The binder covered a surface made mostly of loops, with a few strand residues, on a DUF4352 domain-containing protein from Streptomyces. Aromatic and aliphatic side chains shared this surface with several acidic ones.

Target sequence: MRHTPAAATAVLLLAGLAACGTRADGGSTSASASPEPSISSSTPNTEPTETAPTVWAMGESWAFESTGQDNYQGDVAVLDYKQGIKSVVSASEESGTEGYEWAYIELKTCSITGTFIADWTPWSLAYTDGSRVDPSSTTYRDFPKPEYPGETTLTSGKCVRGKLVFAVPSDSRPDTVVYAPFGLDIPQEWTVPTTG

Starting nanobody (VHH) sequence: QVQLQESGGGLVQAGDSLRLSCAASGRAFRRYPMGWFRQAPGKEREFVAASGIVEYYADSVKGRFTISRNNAKNTVYLQMNSLKPEDTAVYYCVAVRGSGGGTPEDPASYDYWGQGTQVTVSS

Folding the sequences together gives this model.
Amino acid sequence: MRHTPAAATAVLLLAGLAACGTRADGGSTSASASPEPSISSSTPNTEPTETAPTVWAMGESWAFESTGQDNYQGDVAVLDYKQGIKSVVSASEESGTEGYEWAYIELKTCSITGTFIADWTPWSLAYTDGSRVDPSSTTYRDFPKPEYPGETTLTSGKCVRGKLVFAVPSDSRPDTVVYAPFGLDIPQEWTVPTTG
Amino acid sequence: QVQLQESGGGLVQAGDSLRLSCAASGRAFRRYPMGWFRQAPGKEREFVAASGIVEYYADSVKGRFTISRNNAKNTVYLQMNSLKPEDTAVYYCVAVRGSGGGTPEDPASYDYWGQGTQVTVSS
């Protein structure tokens, strides 16, 4: 329910149509245009359809919140994927396998409320054959900037944005970028464009 | 290959405190989500605490145990205060390989397990 994208003016239907019993006092239409989303929105709810994880286009944000005794809300987006980036150090050497090259994703992670850690560990690239590639364990000075931090604590209202580098096979592209933080149950994925 | 080395176990009296440490070592190590499980005689392994994007605790230890981490040393700690006889168990350090993911309370989420260190709390 991220922001009931403006289209969710439909929300109004639900609440308001209760004729008499409406929050007649309520009267405010929310949906539009608060630059900030209605705070502390809401329900993640899920009719749990055991379907595949939700998949996003590059640039779209996924909002999450704690489901237990912790109190935090954040959002995350994969903004870009680039493959074939240069470095003075070979991706083949890093991977131990010939035919590899460097790639990056650009990420943005924000705390809406509460405090949590942003780091590299939840991120991977997934391929159609089922293989996964983790972020490079080594970084080099000529990797693209700014770098997504290896670990940082985000407090309410703070964001980090940067690039995270992978050694990948030069003859293929990943299908998706996967975000699977430890402790959140449902992985999220961003489709990697077939060209770009 | 990651290796986990626990230390700090021992025999204490009810009400005492004890601090466990677990160091992760191995090639290409960067950071892993890490945590602690315990197993009392005759019982299944039980989740105690884990350090992920936040800290997770079993209900039975909340408020008494604190997990913390020194990333420069790749070490996780479990500070155990107000110990009770029912805290008697072998305590295992655990870690998740690679990209993370999983449910902290589920032992299957963890790829690496230490040898364990005994904690005995006498009344």

Every statement about binding here came from a prediction of the interface, so structures and outcomes alike were computed, not measured. Residues were numbered sequentially along each chain, without an antibody scheme.

At the start, binder I53 and V54 in CDR2 lay against target Y72, while binder P33, V96, P104 and Y110 gathered around target F182. Binder R31 in CDR1 formed salt bridges with target D119 and E151. Each step mutated the binder from the baseline, meaning the best design so far, and was compared with it.

Step 1 combined D to L at position 59 with Y to F at position 110, and was expected to leave affinity about the same. Neither residue at 59, in CDR2, made steady contact. In CDR3, F110 rested on target F182 as the tyrosine had, suggesting that the hydroxyl was dispensable. Binder R31 lost its salt bridge and packing with target E151. The baseline stood.

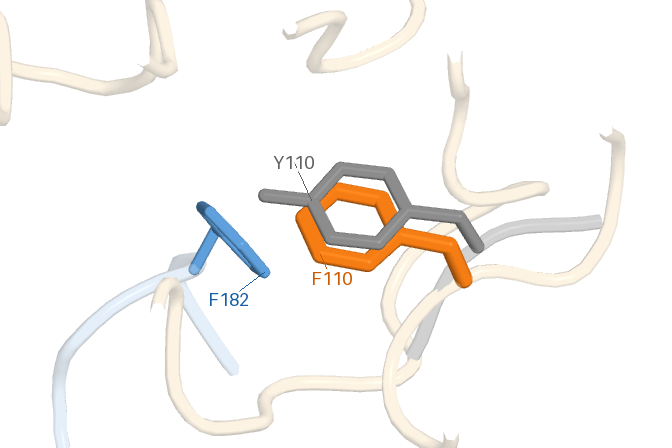
Y to F at position 110 beside target F182, with the old side chain gray, the new one orange and the target blue, as in all close-ups. Throughout, dashed lines are the polar contacts of just the one model drawn; the discussion ignores those that don't recur across predictions.

Step 2, G to W at position 52, was expected to reduce affinity sharply. This CDR2 glycine had only grazed target I117 and F182, and the variant could not be placed reliably. An indole probably needed more room than the site offered, and the mutation was dropped.

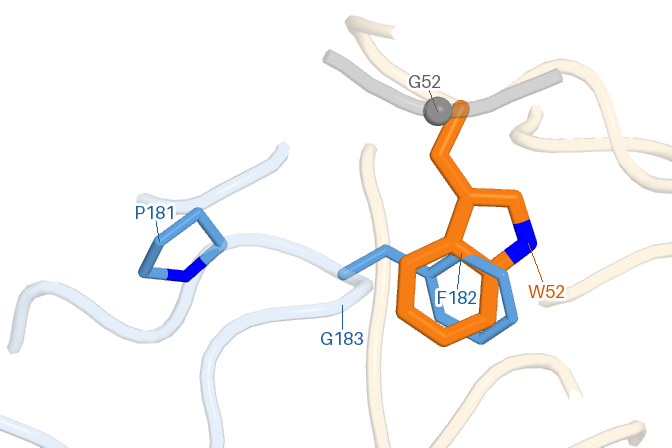
G to W at position 52, laid onto the earlier pose, with target P181, F182 and G183.

In step 3, T to N at position 103 made no appreciable difference to predicted affinity. The CDR3 threonine had brushed target F182 and D185, and asparagine brushed only F182. Little seemed to depend on this exchange of small polar side chains, and the starting design remained the baseline.

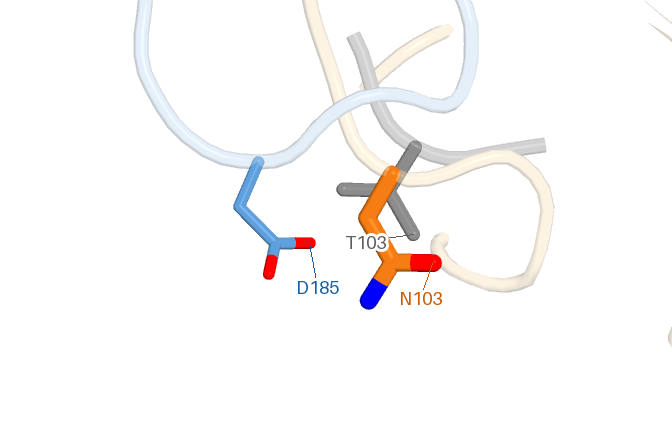
T to N at position 103 with target D185.

Step 4 paired E to L at position 55 with G to S at position 98, and was expected to enhance affinity. In CDR3, S98 formed a hydrogen bond to target D134, which glycine had hardly reached. In CDR2, L55 made only light contact with target Q69 and D70, but the mutation removed a negative charge near that aspartate. Binder I53 also gained a backbone hydrogen bond with target F182, and binder S109 settled against the same residue. Either mutation could have helped, and both entered the baseline.

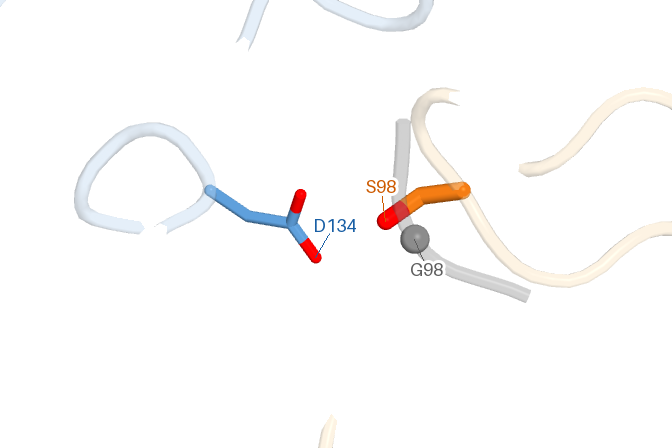
G to S at position 98 with target D134.

Step 5 introduced I to F at position 53, Y to P at position 57 and S to N at position 98, with a large expected reduction in affinity. No dependable pose emerged. Binder I53 had nestled among target F64, Y72, F116, P181 and L184, where a rigid ring may have fitted poorly. Proline could also have distorted CDR2, or N98 could have disturbed the bond to target D134. None was kept.

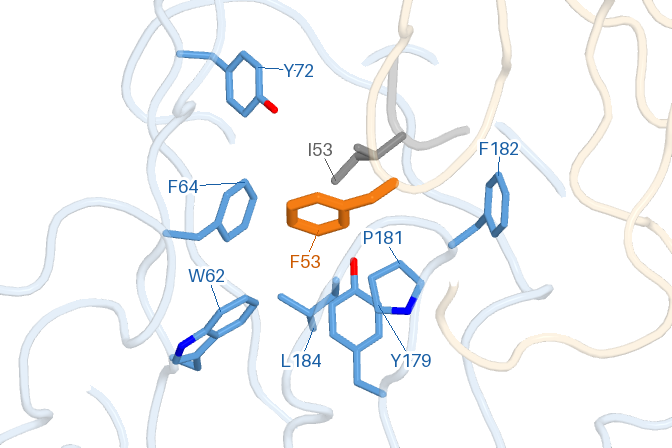
I to F at position 53 among target residues including F64, Y72, P181 and L184.

Step 6 changed G to A at position 52, G to V at position 101 and G to K at position 102. Affinity was expected to fall steeply, and the baseline held. The variant's placement was uncertain. All three glycines had lain by the target loop spanning A180 to G183, with binder G102 bonded backbone to backbone with target G183. Added side chains plausibly prevented so close an approach.

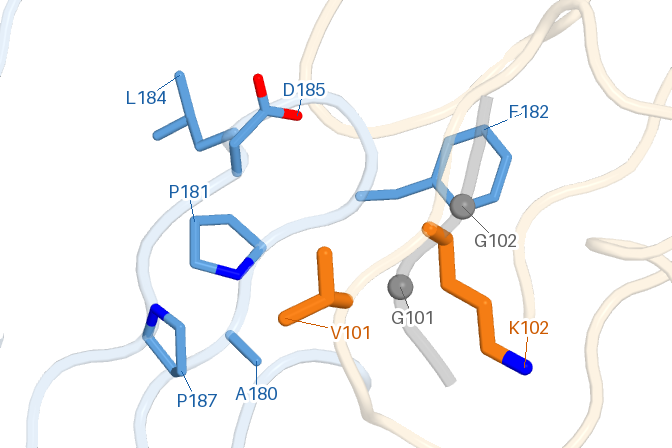
G to V at position 101 and G to K at position 102, with target residues including A180, P181 and F182.

Step 7, I to V at position 53 with T to N at position 103, was expected to reduce affinity and was set aside. V53 still lay against target Y72, F116 and P181, but lost target F64, L184 and the backbone bond with F182. Binder P33 and Y56 also lost some packing. Since N103 alone had been neutral on the earlier baseline, the shorter side chain at 53 was the likelier cause.

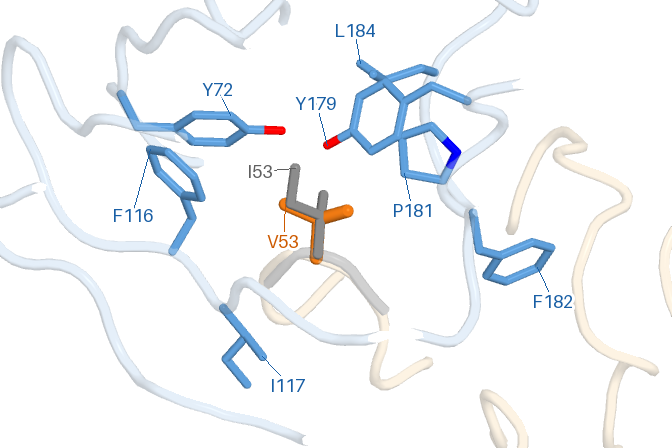
I to V at position 53 with target residues including Y72, F116, P181 and L184.

In step 8, V to Y at position 54 and G to Y at position 101 were together expected to reduce affinity greatly. Y54 met target F64 and Y72 but gave up the valine's contacts with D70 and F116, while binder Y101 hydrogen bonded to target R132. The pose shifted, and binder I53 came away from target Y72 and L184. The larger rings appeared to disrupt the existing fit, and neither was retained.

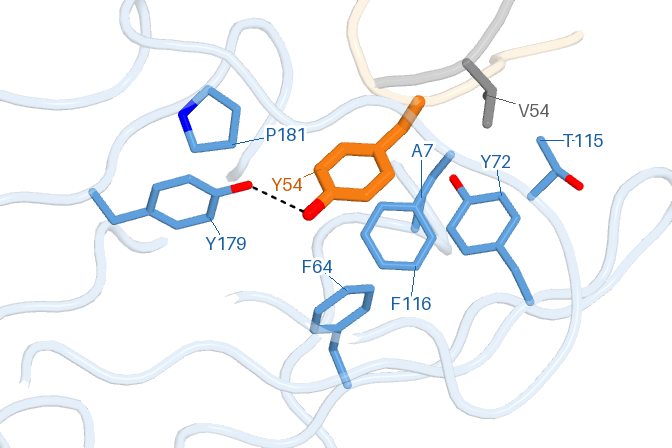
V to Y at position 54 with target residues including F64, Y72 and F116.

Step 9 made Y to W at position 56 and G to F at position 102, a pair expected to reduce affinity severely. Both original residues had engaged target G183, Y56 by packing and G102 through its backbone. Crowding at that loop was a reasonable guess, though the variant gave no trustworthy structure to show it. The baseline was unchanged.

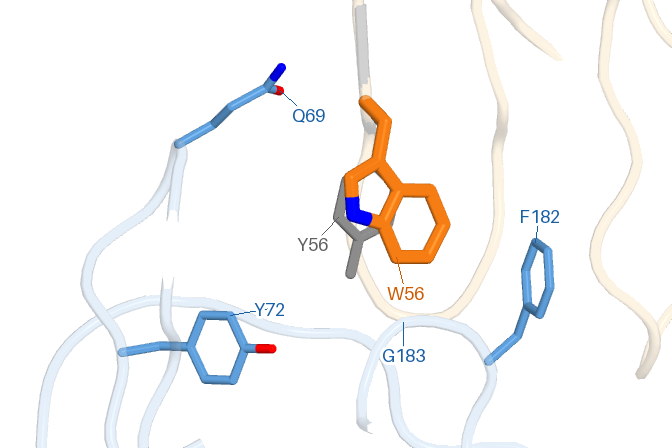
Y to W at position 56, laid onto the earlier pose, with target Q69, Y72, F182 and G183.

With T to R at position 103, step 10 left expected affinity level. Like threonine, arginine only skimmed target F182 and D185, forming no salt bridge despite the nearby acid. Binder R30 picked up packing against target S137 without evident benefit, and the mutation was not carried forward.

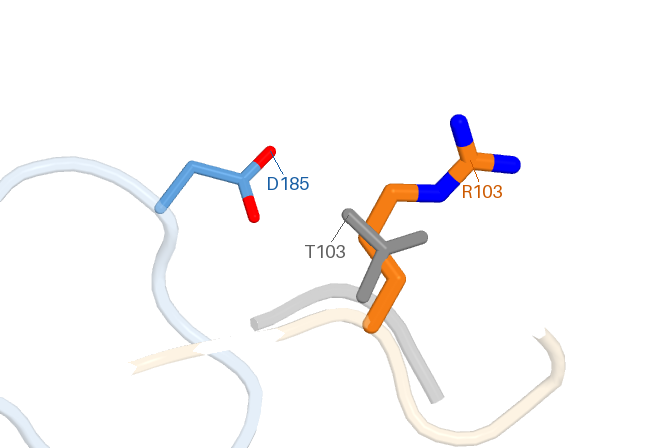
T to R at position 103 with target D185.

Step 11, Y to M at position 56, was also predicted to be neutral for affinity. Methionine lay on target G183 as tyrosine had, so this contact apparently did not require a ring. Binder G102 lost its backbone bond to the same target residue. The baseline kept Y56.

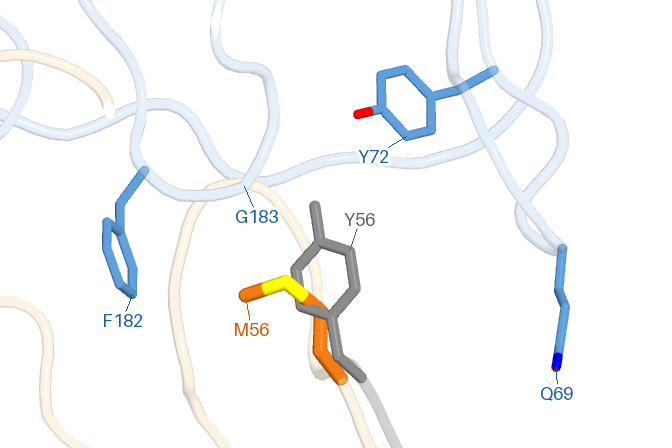
Y to M at position 56 with target Q69, Y72, F182 and G183.

Step 12 changed S to T at position 99, with little expected effect on affinity. The CDR3 serine had hydrogen bonded to target D134 and the backbone of target W123, whereas threonine leaned on target P122. The new packing may have offset the lost polar contacts. Serine stayed.

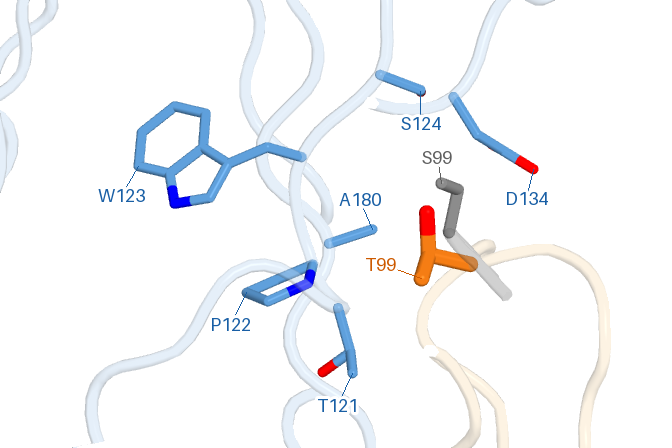
S to T at position 99 with target residues including P122, W123 and D134.

Step 13 brought P to Q at position 33, M to V at position 34 and T to N at position 103, and was expected to enhance affinity. In CDR1, Q33 preserved the proline's packing on target F182 and formed a hydrogen bond to target T121, while position 34 still made no steady contact. Binder N103 remained peripheral. The pose moved: binder R97 gained a salt bridge to target D134, binder R31 packed against that aspartate, and binder L55 reached target I117. Binder Y56 and N71 lost contacts with target G183 and E151, respectively. No mutation could be credited alone, and all three joined the baseline.

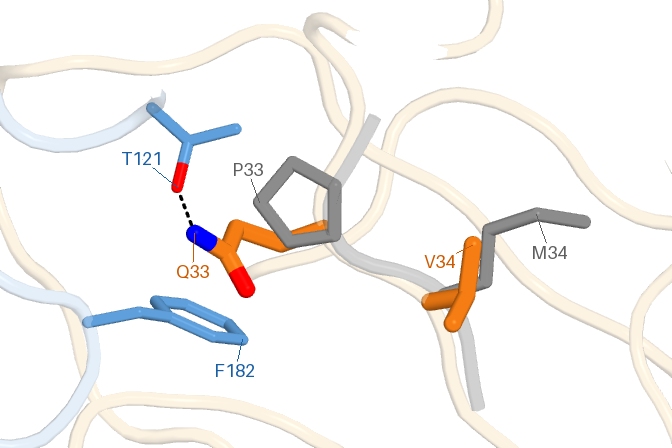
P to Q at position 33 and M to V at position 34, with the old binder laid onto the new pose beside target T121 and F182.

Step 14 comprised Q to I at position 33, P to Y at position 107 and Y to M at position 110. A large reduction in affinity was expected, and the set was discarded. I33 still touched target F182 but lacked a polar group for target T121, and binder position 107 stayed out of steady contact. Binder M110 scarcely reached target F182, and binder S109 and P104 lost packing on target F182 and G183, respectively. A looser enclosure of that loop may have explained the drop.

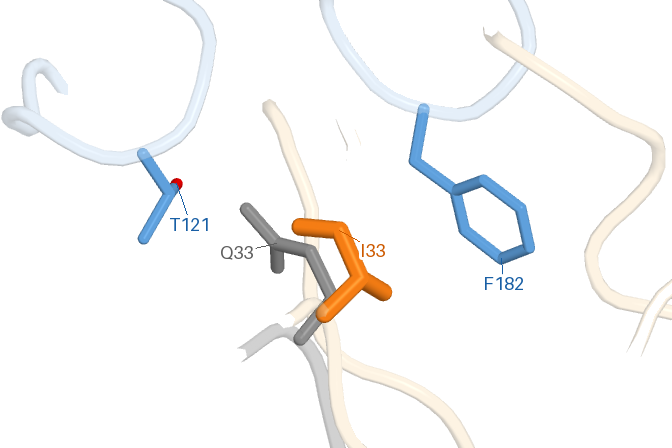
Q to I at position 33 with target T121 and F182.

In step 15, A to S at position 108 was expected neither to enhance nor to reduce affinity. Neither side chain at this CDR3 position held a steady target contact, so the added hydroxyl presumably had no partner there. The baseline stood.

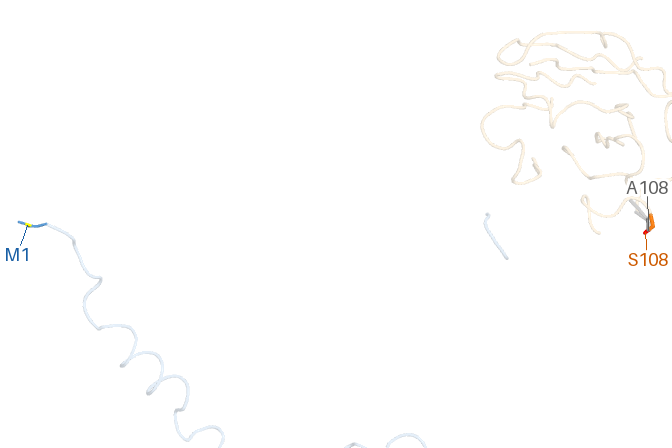
A to S at position 108 with target M1.

Step 16 joined G to N at position 52, L to I at position 55 and R to Q at position 97, and was expected to reduce affinity substantially. N52 pressed against target P181 and F182 and bonded to the latter's backbone. However, the pose shifted, and binder I53 lost its own bond to that backbone along with packing on target F64 and F116. Binder I55 only grazed target I117, and binder Q97 replaced the salt bridge to target D134 with a hydrogen bond. Asparagine may have displaced its neighbor, although the lost charge could also have mattered. All three were dropped.

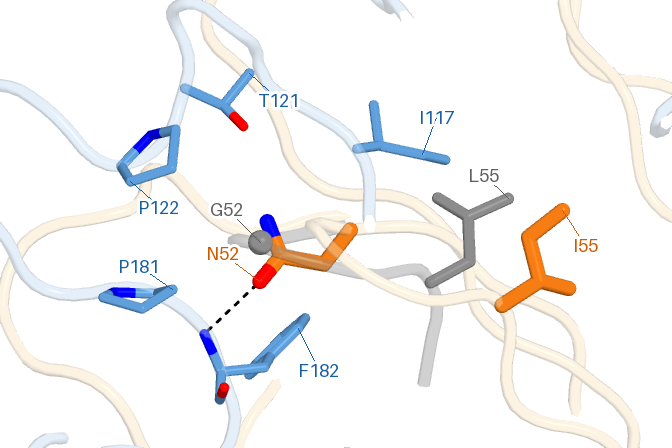
G to N at position 52 and L to I at position 55, with target residues including I117, P181 and F182.

Step 17, S to N at position 99, was expected to enhance affinity greatly. In this baseline, serine had only light contact with target T121, P122, R132 and A180. The longer asparagine both packed against target P122 and hydrogen bonded to target D134, a combination that neither serine nor threonine had shown and that may have explained the gain. The pose adjusted, adding a backbone bond between binder G100 and target A180. Binder Q33 lost its bond to target T121, and binder R31 and L55 lost packing on target D134 and I117, respectively. The mutation was kept.

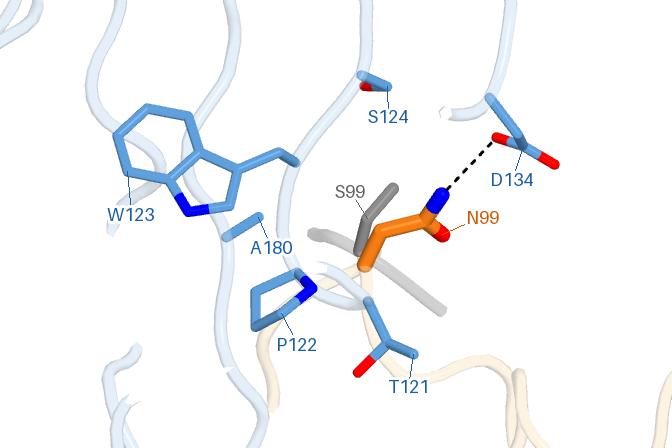
S to N at position 99, with the old binder laid onto the new pose near target residues including P122, D134 and A180.

This design was the best overall, with a confidently predicted interface and an expected affinity far above that of the start. Its new residues were Q33, V34, L55, S98, N99 and N103.

Final sequence: QVQLQESGGGLVQAGDSLRLSCAASGRAFRRYQVGWFRQAPGKEREFVAASGIVLYYADSVKGRFTISRNNAKNTVYLQMNSLKPEDTAVYYCVAVRSNGGGNPEDPASYDYWGQGTQVTVSS

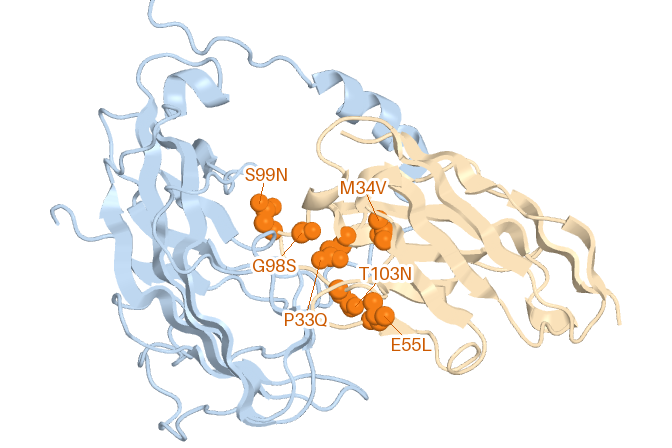
The whole final complex, with the target pale blue, the binder pale orange and the side chains that differ from the start as orange spheres.

Overall, the predictions favored a binder that enclosed target F182 and filled the hydrophobic patch beside it. Binder Q33, V96, P104, S109 and Y110 surrounded that phenylalanine, and either aromatic residue tried at 110 appeared to serve. Isoleucine at 53 spanned target F64, Y72, F116, P181 and L184, supported by a compact valine at 54. On the polar side, the favored design offered target D134 the positive charges of binder R31 and R97 and the amide of binder N99, the only mutation to enhance predicted affinity on its own. Binder R30 paired with target D119.

The predictions also favored glycine at binder position 52 and at 100 to 102, where the CDR3 backbone bonded to target A180 and G183. Every variant that added a side chain at 52, 101 or 102 was expected to bind much more weakly, although only tryptophan at 52 was tried alone. Variants that resized I53 or removed the ring at 110 were likewise disfavored, always alongside other mutations. The substitutions tried singly at binder positions 56, 103 and 108 made little predicted difference.